The target is a metalloregulator ArsR/SmtB family transcription factor from Pseudomonadota.

Target sequence: MNASDKLTELADMFHLMGDPTRLSILFACLDRARAVGELAVETGASASLVSHHLRLLRAARIVRAERRGRQIFYCAADAHIRDVLRDMVAHAGEPQVTVHDNSRPPAKPRRTRRKDVA

Starting nanobody, numbered sequentially along the chain: QLQLVESGGGLVQAGGSMRLSCAASGSVRNYVMGWHRQAPGKQRELVAAIILAYTYYDDSVKGRFTISRDNTKNTVYLQMNSLKVEDTAVYYCARLSFSRRRYAYWGQGTQVTVSS

The predicted pose of the binder on its target:
């Protein structure tokens, strides 16, 4: 497999995660495993739609399935998937303007710092 | 336009607890909602965020603060336990706007003062 094929596979993964419904499902089970019924309630989508999207996400190795008794639970495939999404949430909290401090008008803020992954 | 109104702030002794509320004039369900704080002389910082069942916490508050929401009341909460003097700040509720790529809807803020 050449480098172009590997980049295409990575782009396909991001495309799958970029769908609003699939992204909602992923966030709903990101920090603990959940069954289809729980995911449907949390996301507001039907169980059949959630199952459809989970099949796509599982096939792309974005989520994994665990059998627990008579139910199947879904979660992020690994820490890498979880960490990417966690980092994007932290990134959304970063200030847009790096030179101004909201607490002092007109102020020279300390340089913005990213909190460690929290 | 979406309006956010914070309440629940005030004076509390170190080690105490307090719950902040953020009432929204619209839905909070499928949005990234965050609590931010700004201490005197410091930049505003994200303290906690909630997206569906997923919660995010800054390391400085992890284990002490809990973000939650009630979708039927369009309200987001921040339960703050084991408060420290360092938690003294104005606390703001905000909603992320993906089209603007930032938290774009802000409340007026509520003062939390933790005394030793």

All structures and effects on binding here are computed rather than measured, and reflect how a predictive model judges each interface.

## Variant 1: A53G and Y54F

Together, the CDR2 changes A53G and Y54F leave predicted binding about level, and the starting design remains the running best. Binder Ala53 rests on target Ala28, with a backbone hydrogen bond to Glu42, whereas glycine only grazes that area. In a shifted pose, Phe54 keeps target Phe27 and Leu30 but trades Asp31 for Arg86 and Val89, so gains and losses may cancel.

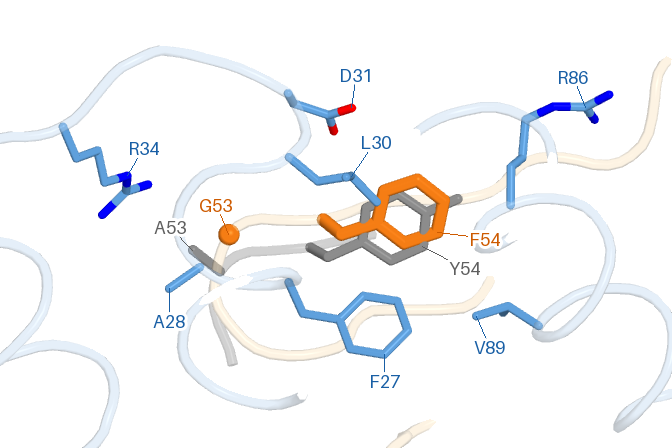
Y54F and A53G, with old side chains gray, new ones orange and target residues blue, including Phe27, Ala28, Leu30 and Arg86. Each close-up shows one of several predicted models, with close polar atoms joined by dashes; the text follows the consensus of the predictions, so the two can differ.

## Variant 2: N30L and D58N

Predicted binding is weaker with N30L in CDR1 and D58N in CDR2. Binder Asn30 only brushes target Thr43, and binder Asp58 has no consistent partner. The variant cannot be placed reliably, and those sparse contacts do not explain why.

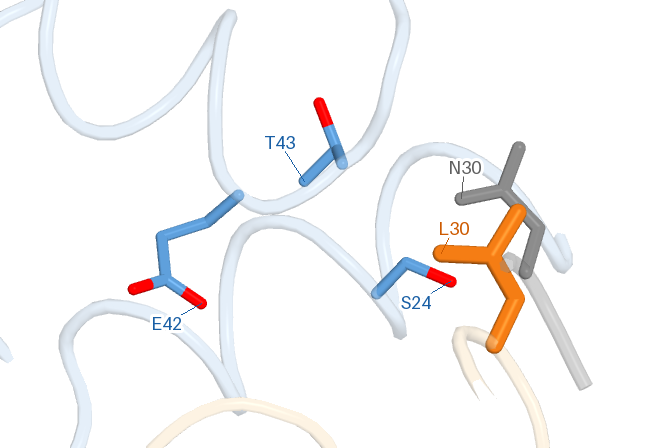
N30L beside target Ser24, Glu42 and Thr43.

## Variant 3: A53V and Y56F

The CDR2 pair A53V and Y56F underperforms in silico. Binder Ala53 sits against target Ala28, and binder Tyr56 against target Arg86, Val89 and Ala90. The new pose is uncertain. Valine may crowd its site or the tyrosine hydroxyl may matter, but the effects cannot be separated.

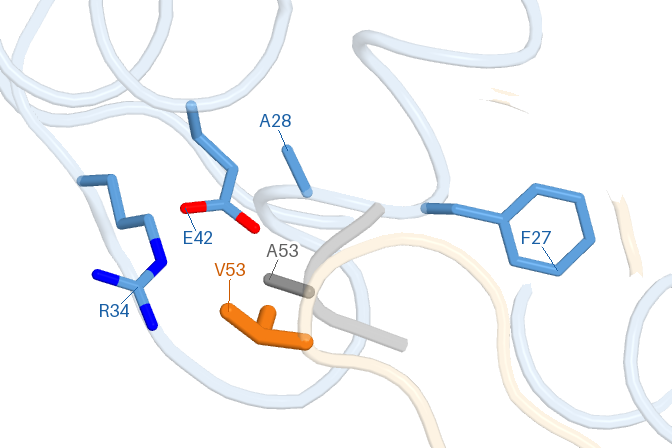
A53V with target Phe27, Ala28, Arg34 and Glu42.

## Variant 4: Y56K

Y56K, in CDR2, brings a predicted loss. It removes the ring lying along the target helix at Arg86, Val89 and Ala90, and no dependable pose emerges. Lysine plausibly offers a poorer packing surface while bringing positive charge near that arginine.

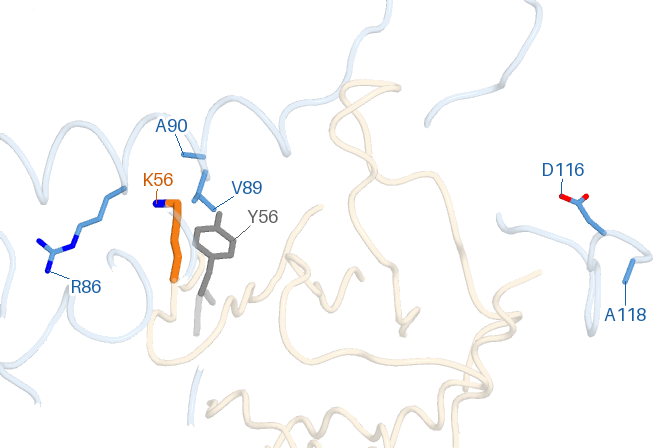
Y56K with target residues including Arg86, Val89 and Ala90.

## Variant 5: L96T

The CDR3 change L96T is expected to reduce affinity. Binder Leu96 makes a nonpolar contact with target Ala92. The shorter, more polar threonine may cover that spot less well, though its placement is too uncertain to tell.

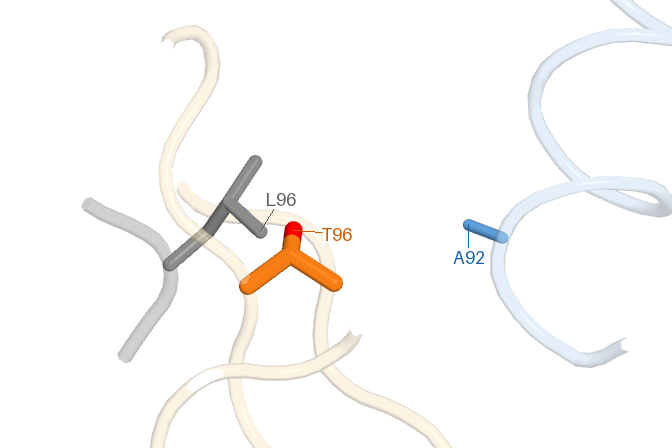
L96T next to target Ala92.

## Variant 6: A53M

With A53M in CDR2, the modelled interface deteriorates. Alanine fits a single methyl group against target Ala28 while its backbone bonds to Glu42. Methionine yields no trustworthy pose, perhaps because a backbone held so close leaves little room for a long side chain.

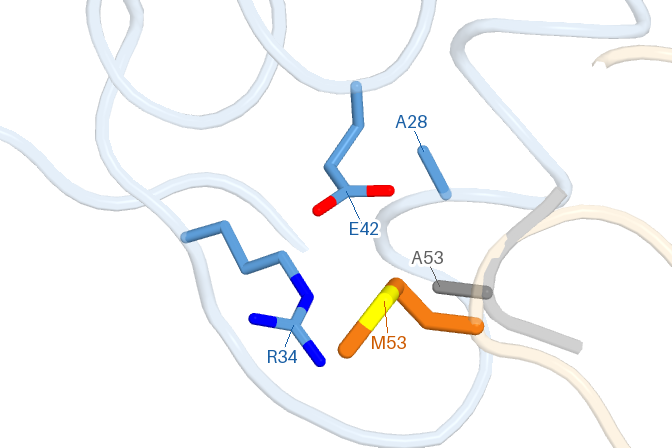
A53M among target Ala28, Arg34 and Glu42.

## Variant 7: Y54A

Y54A, in CDR2, weakens predicted binding. The tyrosine covers target Phe27, Leu30 and Asp31, a largely hydrophobic patch that alanine is probably too small to span. The new complex is not defined well enough to read contacts.

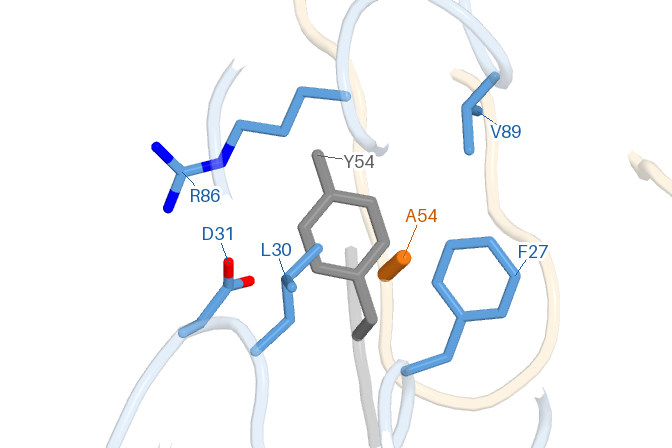
Y54A with target Phe27, Leu30, Asp31, Arg86 and Val89.

## Variant 8: I51L

The CDR2 change I51L underperforms the running best in silico. Binder Ile51 leans on target Phe27, and with leucine the nanobody finds no convincing placement. The two side chains are equal in size and similarly hydrophobic, which suggests that the position of the branch matters.

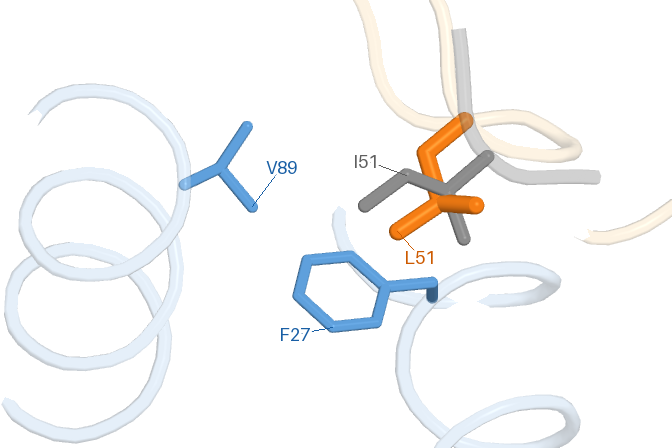
I51L near target Phe27 and Val89.

## Variant 9: R102K and A104S

Predicted binding is stronger with R102K and A104S in CDR3, and both enter the running best. Binder Arg102 touches target Gln96, whereas Lys102 has no stable partner. Ser104 just reaches target Arg114, where alanine has no steady contact.

As the pose shifts, binder His36 gains a hydrogen bond to the backbone of target Gly93, which binder Tyr103 leaves, and binder Phe98 settles on target Ala92. The benefit may come from this rearrangement and cannot be assigned to either change alone.

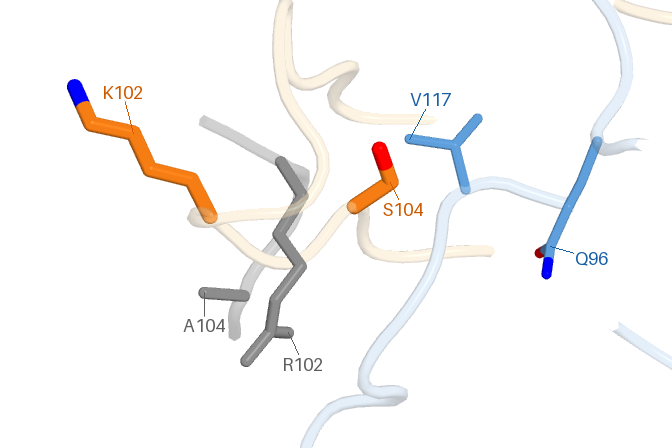
R102K and A104S with target Gln96 and Val117.

## Variant 10: Y54W

Y54W, in CDR2, gives a predicted loss. Tyrosine now contacts target Phe27, Leu30, Asp31, Arg86 and Val89, and tryptophan keeps these while adding a hydrogen bond to Asp31. However, the pose moves: binder Ala53 leaves target Ala28, and binder Tyr57 loses its backbone hydrogen bond to target Arg86. The larger ring seems to fit at its neighbours' expense.

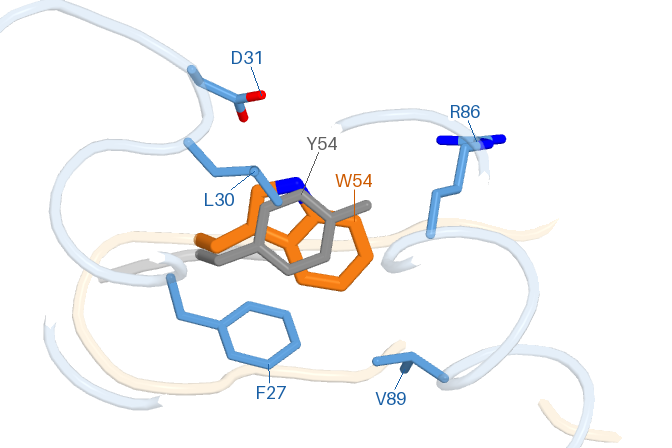
Y54W amid target Phe27, Leu30, Asp31, Arg86 and Val89.

## Variant 11: S104D

Affinity is expected to fall with S104D in CDR3. Serine only skims target Arg114, and although aspartate could in principle pair with arginine, no reliable pose supports that. So light a contact leaves the result unexplained.

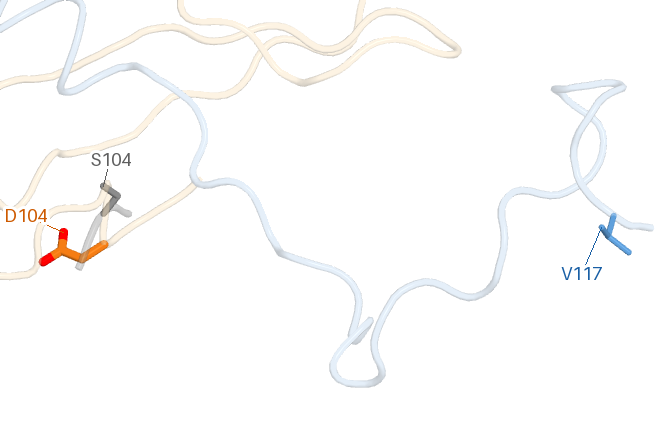
S104D with target Val117.

## Variant 12: L52I

L52I, in CDR2, produces a large predicted gain and is carried forward. Leucine contacts target Ser24 and Ala28, while isoleucine also reaches Phe27 and Glu42. In the adjusted pose, binder Tyr54 and target Phe27 form a hydrogen bond between their backbones, although binder Tyr57 loses its bond to target Arg86. Branching nearer the backbone may seat the loop more snugly against the target helix.

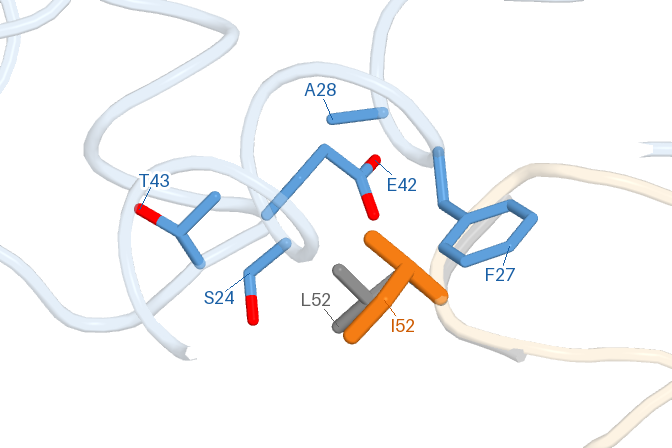
L52I with target Ser24, Phe27, Ala28, Glu42 and Thr43.

## Variant 13: R100I

R100I, in CDR3, makes little difference to predicted binding and is not kept. Arginine has no lasting target contact, while isoleucine meets target Gln96 in a shifted pose. A hydrophobic contact with this polar residue apparently adds little.

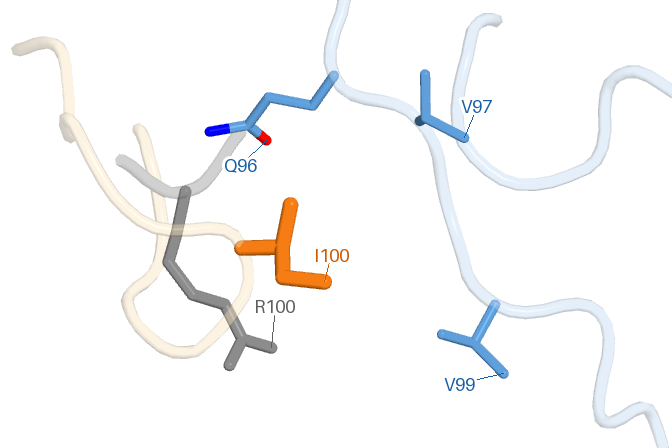
R100I near target Gln96, Val97 and Val99.

## Variant 14: R29L and I52L

Combining R29L in CDR1 with the reversal I52L in CDR2 makes predicted binding far weaker. Binder Arg29 donates hydrogen bonds to the backbone of target Val41 and Glu42, which a leucine side chain cannot do. Binder Leu52 retains only target Ser24, and the backbone bond between binder Tyr54 and target Phe27 disappears. Variant 12 suggests that the reversal is costly, while the share due to R29L is unknown.

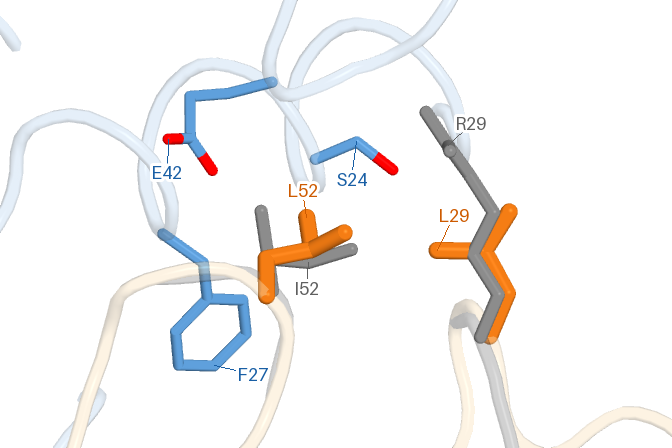
I52L and R29L, with the old binder laid onto the new pose, beside target Ser24, Phe27 and Glu42.

## Variant 15: N30Q

The CDR1 change N30Q performs about the same in silico, so the running best stands. Asparagine lightly touches target Thr43, and glutamine has no regular partner, consistent with a peripheral position.

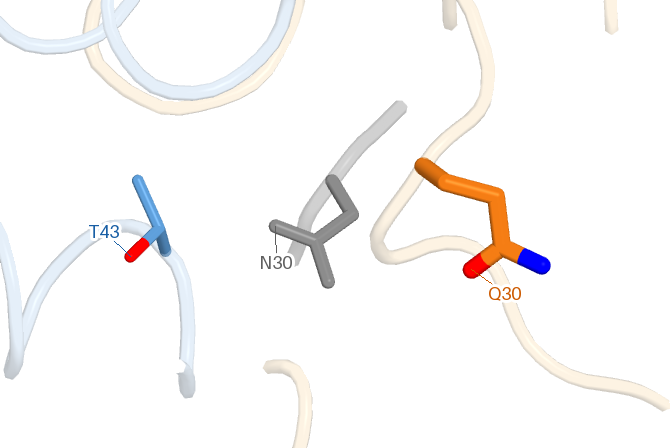
N30Q beside target Thr43.

## Variant 16: Y54F

With Y54F alone in CDR2, the modelled interface improves, giving a new running best. The pose shifts, but phenylalanine keeps the backbone bond to target Phe27 and the same contacts with Phe27, Leu30, Asp31, Arg86 and Val89. These do not explain the gain, though shedding a hydroxyl may make the ring easier to bury. In variant 1, A53G or the different background may have masked the effect.

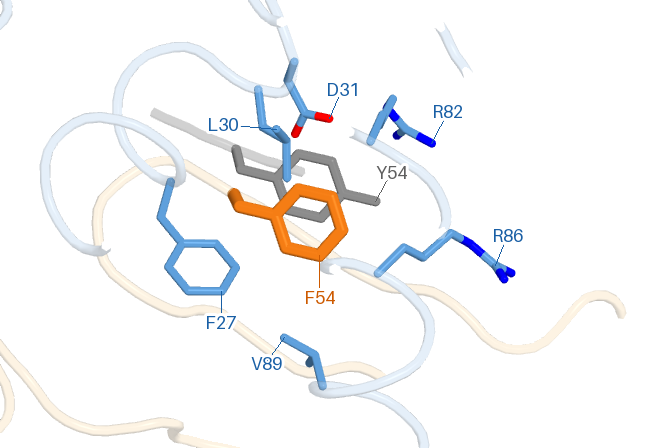
Y54F with target Phe27, Leu30, Asp31, Arg82, Arg86 and Val89.

## Variant 17: L96T

On the current running best, the CDR3 change L96T is expected to reduce affinity. Leucine's packing against target Ala92 gives way to a hydrogen bond with that residue's backbone, and binder His36 moves against target Gly93. The polar bond appears not to repay the lost nonpolar contact, in line with variant 5.

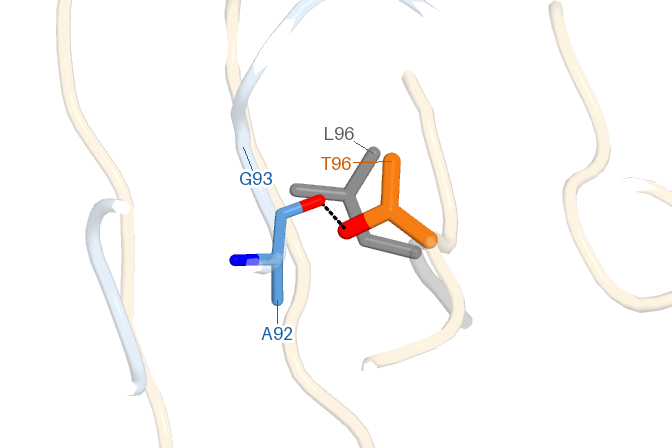
L96T next to target Ala92 and Gly93.

## Variant 18: Y56V

Y56V, in CDR2, underperforms in silico. Tyrosine lies on target Arg86 and Ala90, whereas valine meets Arg86 and Val89. Binder Phe98 also slides from target Met88 to Val89 as the pose shifts. The small side chain probably spans this helix less well than the ring.

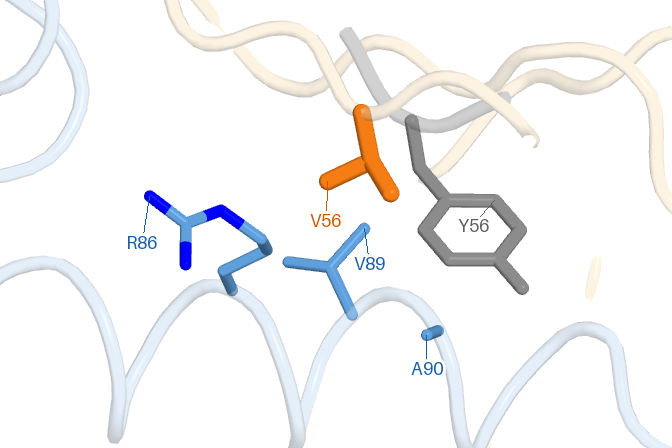
Y56V with target Arg86, Val89 and Ala90.

## The overall best design

Variant 16 ranks highest, carrying L52I, Y54F, R102K and A104S. Its predicted binding is far stronger than that of the starting design, though confidence in the modelled interface is moderate.

Final sequence: QLQLVESGGGLVQAGGSMRLSCAASGSVRNYVMGWHRQAPGKQRELVAAIIIAFTYYDDSVKGRFTISRDNTKNTVYLQMNSLKVEDTAVYYCARLSFSRRKYSYWGQGTQVTVSS

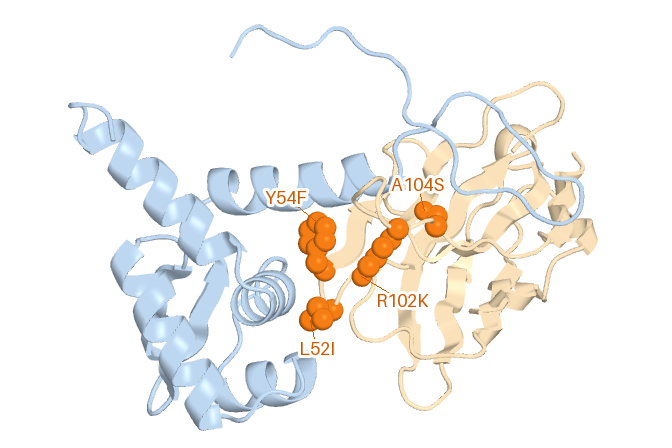
The whole final complex, with the target pale blue, the binder pale orange and the side chains that differ from the start as orange spheres.

## What this target wants from a binder

The predictions favor a closely fitted, mostly hydrophobic CDR2. Isoleucine is preferred to leucine at binder positions 51 and 52, both against target Phe27. Small Ala53 suits the space beside target Ala28 and Glu42, and Phe54 bridges target Phe27 and Leu30 to Arg86 and Val89. Binder Thr55 hydrogen-bonds to target Asp31, while Tyr56 covers target Arg86 and Ala90.

In CDR3, the favored design sets nonpolar Leu96 and Phe98 on target Ala92, with Phe98 also reaching target Met88. Binder Lys102 and Ser104 are supported as a pair. In CDR1, Arg29 bonds to the target backbone at Val41 and Glu42, although its value is never tested alone.

The predictions argue against bulk at binder position 53, alanine or tryptophan at 54, lysine or valine at 56, threonine at 96 and aspartate at 104. At positions 54 and 96, they favor a well-fitting nonpolar side chain over one that adds a hydrogen bond.